The target was protein E6 from Mastomys natalensis papillomavirus.

Target sequence: MDRTVHSFVERLGIPREDLLLPCTFCSRFLTQEELTAFDFSAFNLVWRGRCAHGICTACARVCASLDLFLHHQNSRPLADVLRDENLTLHGLKARCRVCMKILSVTEKLECAERGESFAKVRGQWRARCRICKPV

Starting minibinder sequence: SWWDSLTPRERRIVEILLAFKRVAPPRMPEFDALRARSGASLRAVALEFLKPMLREAYEVLGLPPPEN

Here is the predicted structure of the unmutated complex.
């Protein structure tokens, strides 16, 4: 079973614009923006029988908020995370704590510049992406 | 009752998850029985009722599965 939107539309022989992909939680079809971002966010299709489902942005935010609330372990400045995990900045995988997208190197640096600590949640690091950062 | 013993924050979490999955609220006897049997914190009890939804959420978000 396909795990990505790219693989799925390629196997079906259709453009991504033609894909109707329901959210597994709310059943709303993902928008074109959500479909485009799906694979870049490293999200996975989930299969209920032969029907593929994804996750919309609103439901991803609810899940991210719940995961943080239930499983937050500690928060550390970026420099401490890299030192204690023995990681390079590029090697640190972090997701947005709000929308779950994977943070770019530049986004990780922007978090550090504004003084945002990275939250550790179930052994993974989270901080806010450029879109979700506080104003 | 178990529901009445929840803090406002705890009730909000249960309500959000039930609304999110459109699941009926936990019945008071089931929560009371689980809490009494396990000796677990309220957070642990809520996690047991929410575990199937969390498994699916972690799968679709590309996160590691929950620990048993």
């Amino acid at each position: 079973m396909d795990r990505t939107v790219h693989s799925f539309v390629e196997r079906l022989g259709i453009p991504r614009e033609d894909l109707l992909l329901p959210c597994t939680f709310c059943s709303r079809f993902l928008t074109q923006e959500e479909l485009t971002a799906f694979d870049f966010s490293a999200f996975n299709l989930v299969w209920r029988g032969r029907c593929a489902h994804g996750i919309c942005t609103a439901c991803a935010r609810v899940c991210a908020s719940l995961d943080l609330f239930l499983h937050h372990q500690n928060s550390r400045p970026l420099a401490d995370v890299l030192r204690d995990e023995n990681l390079t900045l590029h090697g640190l995988k972090a997701r947005c704590r709000v929308c779950m997208k994977i943070l770019s190197v530049t986004e990780k640096l922007e978090c550090a510049e504004r003084g945002e600590s990275f939250a550790k949640v179930r052994g993974q690091w989270r901080a806010r992406c450029r879109i979700c950062k506080p104003v | 009752s178990w529901w009445d013993s929840l803090t406002p924050r705890e009730r909000r979490i249960v309500e959000i998850l039930l609304a999110f999955k459109r699941v009926a609220p936990p019945r008071m006897p089931e929560f009371d029985a689980l809490r009494a049997r396990s000796g677990a914190s309220l957070r642990a009890v809520a996690l047991e009722f929410l575990k199937p939804m969390l498994r699916e959420a972690y799968e679709v978000l590309g996160l590691p599965p929950p620990e048993n």

All structures and outcomes here were computed, and none was measured in an experiment.

The first variant put tyrosine in place of Leu54 and glutamate in place of Ala57, both in the binder's third helix. Leu54 had touched the target's Leu66, and Ala57 its Phe25 and Cys63. The pair ranked worse. No reliable binding geometry emerged, but burying a charge among those nonpolar neighbors was a plausible cost.

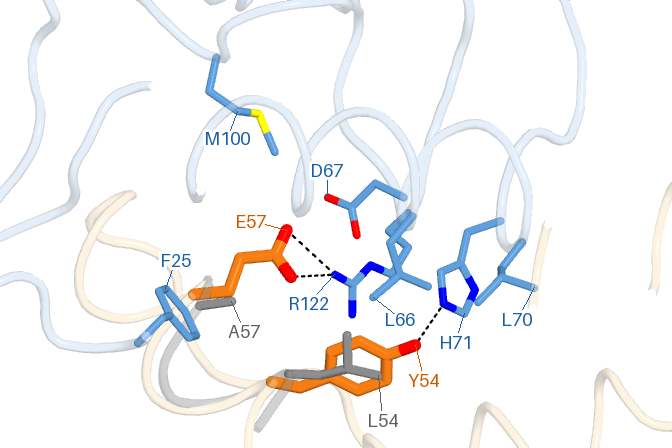
Glutamate at 57 and tyrosine at 54 near target Phe25 and Leu66, with old side chains gray, new ones orange and target residues blue. In every panel, a dashed line is a polar contact in that particular model; some don't hold up in repeat predictions, and the text doesn't count them.

Tyrosine went in place of both Glu56, in the third helix, and Leu63, in the following loop. Glu56 had made a hydrogen bond to target Thr24 and a salt bridge to target Arg48, while Leu63 lay against target Met100. This variant ranked far worse. It could not be placed with confidence, though losing the charge pair may have contributed.

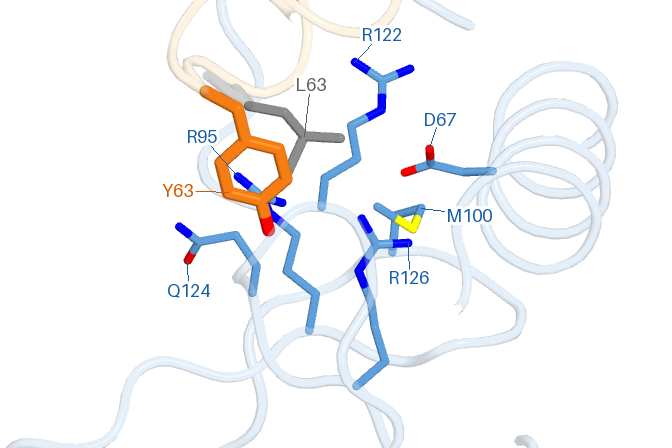
Tyrosine in place of Leu63, near target Met100 and Arg122.

Next came asparagine in place of Arg43 and tryptophan in place of Leu61, both in the third helix. Arg43 had hydrogen-bonded to target Leu70 and His71, and Leu61 had sat among target Phe43, Ile55, Ala60, Cys63 and Met100. The ranking hardly moved, and neither change was kept. The binder shifted, with Asn43 making no lasting contact and Trp61 meeting target Phe43, Cys63, Ala64 and Met100. Gains and losses may have balanced.

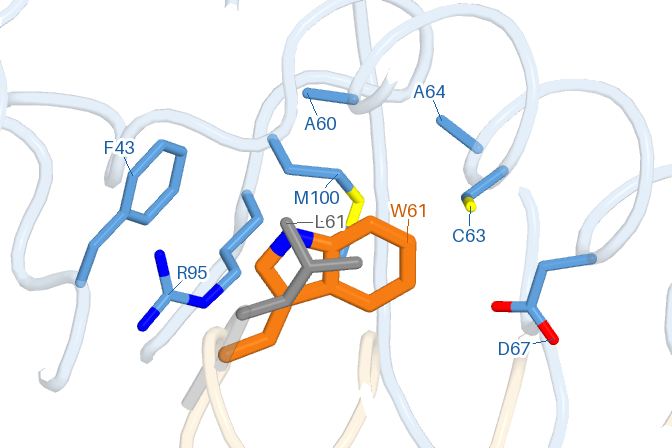
Tryptophan in place of Leu61, near target Phe43, Cys63 and Met100.

Another variant had glutamate in place of Asp32, a second-helix residue without steady target contact, and phenylalanine in place of Ala57, beside target Phe25 and Cys63. It ranked far better and became the best design so far, with both changes carried forward. Glu32 remained unengaged, whereas Phe57 reached target Ile55, Cys63, Ala64 and Met100. The binder shifted, bringing its Val23 against target Ala58, Cys59 and Val62 and parting its Arg43 from target Leu70. The ring probably filled a hydrophobic hollow that alanine could not, although it was not tested alone.

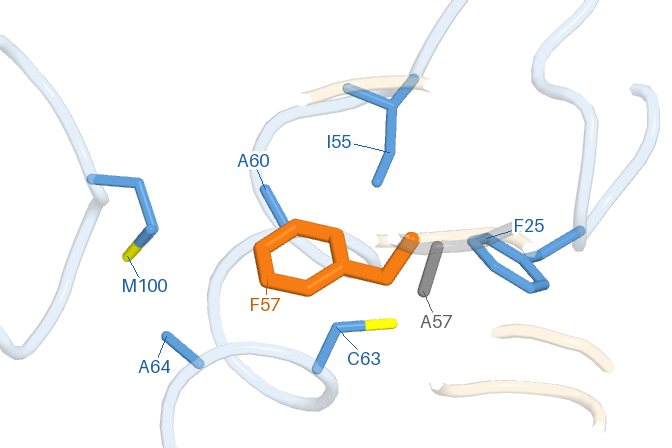
Phenylalanine in place of Ala57, near target Ile55, Cys63, Ala64 and Met100.

In that design's first helix, glutamate went in place of Arg12 and glycine in place of Ile16. Both old residues had touched target Phe69, and Ile16 also target Leu66. The changes were expected to hurt greatly. Glu12 still met the ring, but Gly16 only grazed target Val62 and Leu66. Glycine likely removed useful packing and may have loosened the helix.

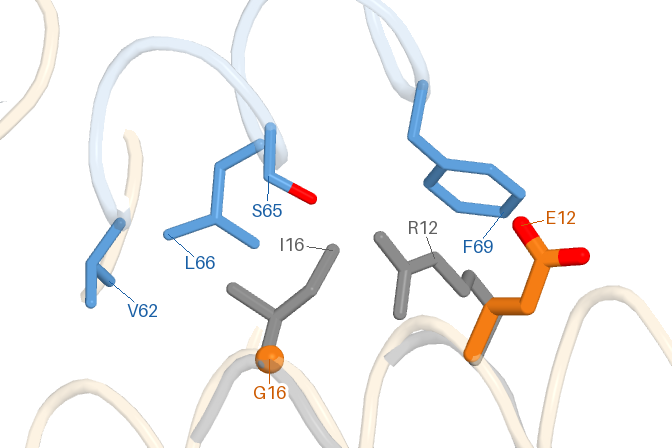
Glycine at 16 and glutamate at 12, near target Leu66 and Phe69.

Phenylalanine in place of Leu54 was paired with serine in place of the loop residue Gly62. Leu54 had rested against target Leu66, Asp67 and His71, while Gly62 had brushed target Asn44. The result ranked far worse. Phe54 additionally reached target Leu70 and Arg122, and Ser62 hydrogen-bonded to Asn44, but the binder's Ala19 and Val23 lost contacts. The added bulk may have disturbed the seating of the first helix.

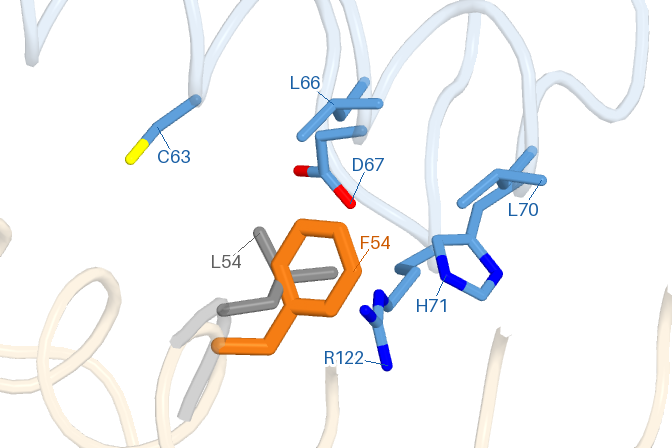
Phenylalanine in place of Leu54, near target Leu66, Leu70 and His71.

The third helix then received methionine in place of Leu54, the neighbor of target Leu66, Asp67 and His71, and leucine in place of Tyr58, which had hydrogen-bonded to target Asp67 and Gln124. This ranked worse than the best design so far. Met54 lost His71, Leu58 touched only target Arg122, and the binder's Pro64 and Pro65 lost their backbone bonds to that arginine. Removing the tyrosine plausibly unsettled this polar network.

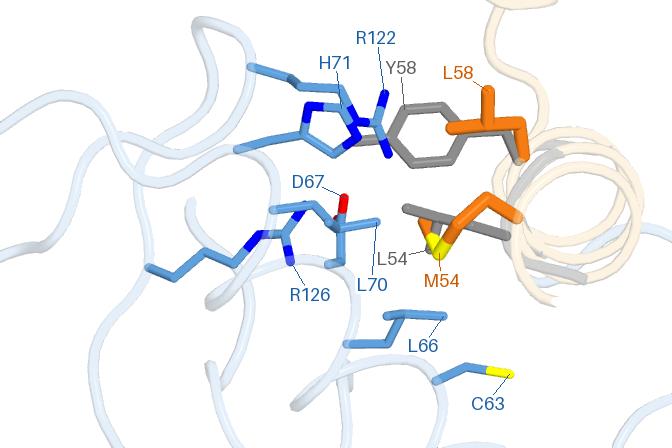
Methionine at 54 and leucine at 58, near target Asp67, His71 and Arg122.

Lysine in place of first-helix Arg9 accompanied leucine in place of Ala24, in the loop after that helix. Arg9 had leaned on target Phe69, and Ala24 on target Phe25 and Cys26. A far worse ranking followed. Lys9 scarcely reached Phe69, Leu24 kept only Phe25, and the binder's Phe20 and Arg27 came off Phe25. Leucine may have been too large for this turn.

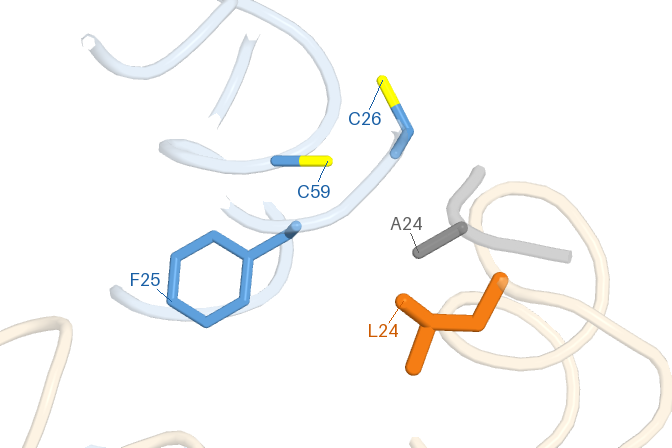
Leucine in place of Ala24, near target Phe25 and Cys26.

Alanine was tried in place of both Phe57 and Pro65. The ring had contacted target Ile55, Cys63, Ala64 and Met100, and the proline, in the binder's tail, had made a backbone hydrogen bond to target Arg122. Together the changes were expected to hurt badly. The binder shifted, Ala57 returned to target Phe25 and Cys63, and Ala65 barely reached Arg122. Emptying the hollow was a likely cause, though a looser tail could have added to it.

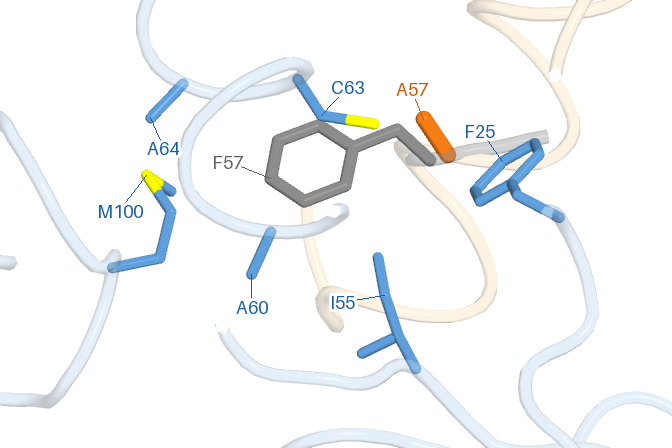
Alanine in place of Phe57, near target Ile55, Cys63 and Met100.

A further variant used tyrosine in place of Arg12, next to target Phe69, and alanine in place of third-helix Val60, which had touched target Phe43 and Ile55 and bonded through its backbone to target Asn44. It ranked far worse. Tyr12 kept Phe69 and added a hydrogen bond to target Ser65. Ala60 retained Ile55 and a backbone bond to Asn44 but lost Phe43, suggesting that valine's branched side chain mattered.

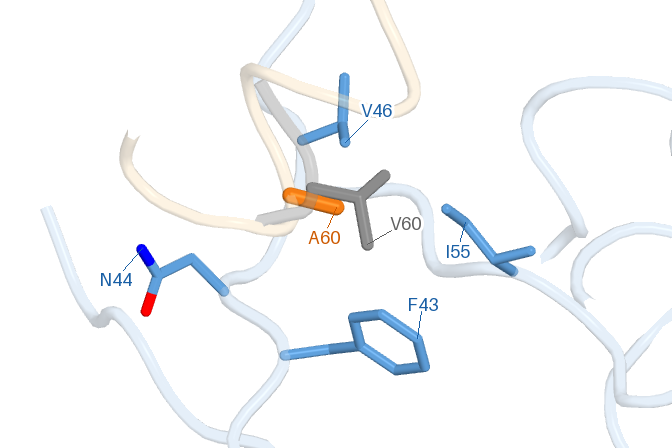
Alanine in place of Val60, near target Phe43, Asn44 and Ile55.

Phenylalanine in place of Leu54 was also combined with arginine in place of third-helix Glu59. The leucine had met target Leu66, Asp67 and His71, and the glutamate target Val46. This combination ranked far worse. Arg59 gained a hydrogen bond to the backbone of target Trp47, and Phe54 again reached target Leu70 and Arg122. The binder's Ala19 and Val23 again lost contacts, strengthening the suspicion that a ring at 54 disturbed the first helix.

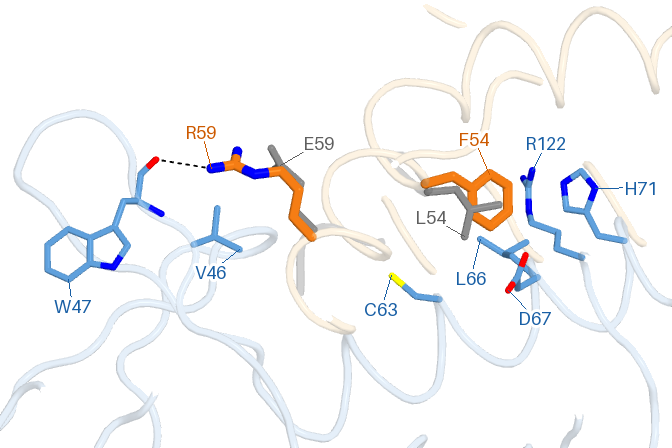
Phenylalanine at 54 and arginine at 59, near target Val46, Trp47 and Leu66.

Glycine in place of Ala40, a loop residue with no steady target partner, came with alanine in place of Phe57, whose neighbors included target Ile55 and Met100. The variant ranked far worse. Gly40 remained unengaged, Ala57 fell back on target Phe25 and Cys63, and the binder shifted, shedding several first-helix contacts. Two similar results with different accompanying changes pointed to the missing ring.

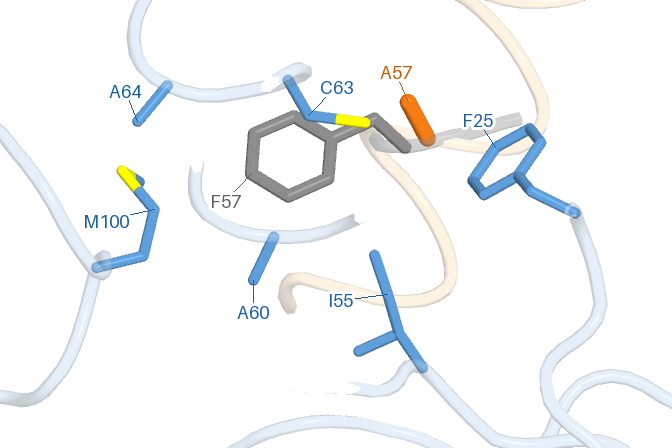
Alanine in place of Phe57, near target Phe25, Ile55 and Cys63.

Phenylalanine then went in place of second-helix Arg27, and leucine in place of Glu59, beside target Val46. Arg27 had touched target Phe25 and hydrogen-bonded to the backbone of target Thr24, close to the like charge of target Arg48. These changes were expected to hurt considerably. Phe27 kept Phe25 and Leu59 kept Val46. The lost hydrogen bond may have outweighed any relief from repulsion, but the contacts explained little of so large a drop.

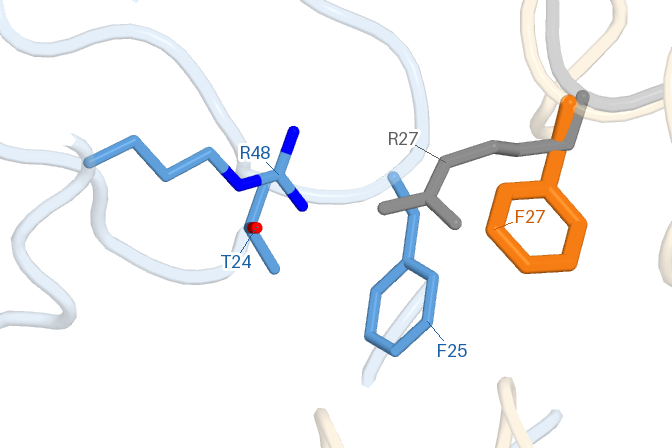
Phenylalanine in place of Arg27, near target Thr24, Phe25 and Arg48.

Serine in place of Arg9 was joined by isoleucine in place of Glu56. Arg9 had lain against target Phe69, and Glu56 had engaged target Thr24, Phe25 and Arg48. The ranking was far worse. Ser9 hardly touched Phe69, and Ile56 met Thr24 and Phe25 without the hydrogen bond or salt bridge. Nonpolar contact seemed a poor substitute for those bonds.

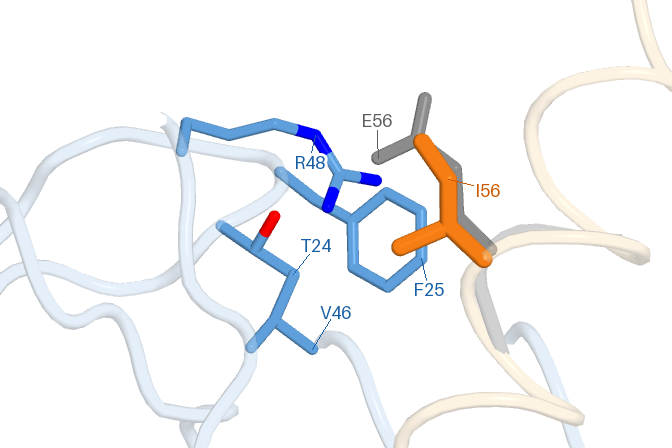
Isoleucine in place of Glu56, near target Thr24, Phe25 and Arg48.

Aspartate was put in place of second-helix Pro26, which had touched target Cys26, and phenylalanine in place of third-helix Leu47, which had grazed target Leu70. The design ranked worse. Phe47 reached target Phe69 and Leu70, but Asp26 held no lasting contact and the binder's Ala24 left target Phe25. Proline's rigidity may have helped shape the adjoining turn.

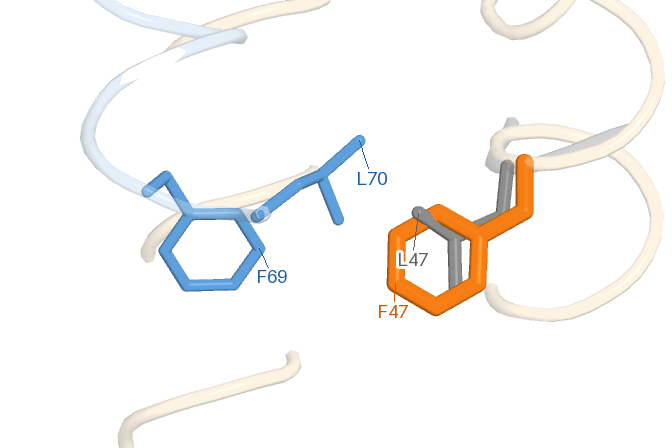
Phenylalanine in place of Leu47, near target Phe69 and Leu70.

Proline in place of Arg43 and glutamine in place of Pro52 altered two third-helix positions, neither in steady contact with the target in the best design so far. The variant ranked better, and both changes were kept. Neither new residue engaged the target, although the binder's Leu47 settled against target Leu70. The contacts offered little explanation, but removing a proline from within the helix may have made it more regular.

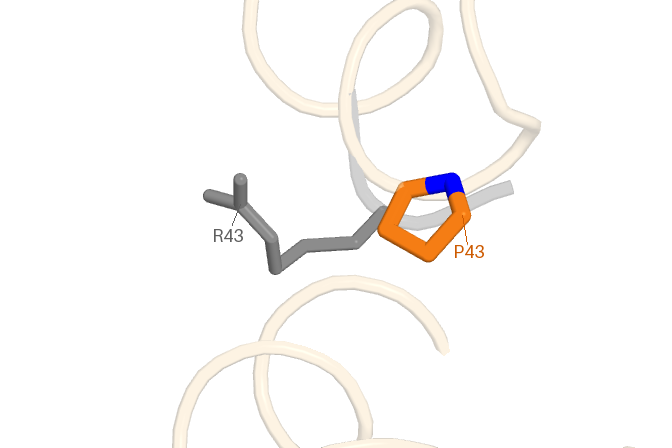
Proline in place of Arg43, with no target residue close enough to be drawn.

That variant was the best overall and ranked far better than the start, carrying Glu32, Pro43, Gln52 and Phe57, with a confidently predicted interface.

Final sequence: SWWDSLTPRERRIVEILLAFKRVAPPRMPEFEALRARSGASLPAVALEFLKQMLREFYEVLGLPPPEN

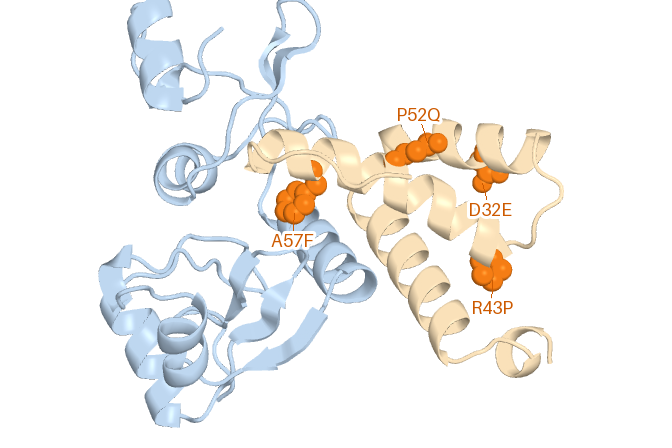
The final complex, with the target pale blue, the binder pale orange and side chains that differ from the start as orange spheres.

Because changes always came in pairs, preferences at single positions remained inferences. The predictions most clearly favored phenylalanine at binder position 57, against target Ile55, Cys63 and Met100, with hydrophobic side chains at 60 and 61 covering target Phe43. Around this core they favored the binder's Glu56 for target Thr24 and Arg48, Tyr58 for target Asp67 and Gln124, and Arg27 for the backbone of target Thr24, along with backbone bonds to target Asn44 and Arg122. On the first helix, the preferred design laid Arg9, Arg12 and Ile16 against target Phe69, and Phe20 and Val23 against target Val62.

The predictions disfavored variants with alanine or glutamate at binder position 57, smaller residues at 16 or 60, nonpolar residues at 27, 56 or 58, or more bulk than alanine at 24 or leucine at 54. Extra contact at one position tended not to pay when the first helix or its adjoining loop lost contact elsewhere.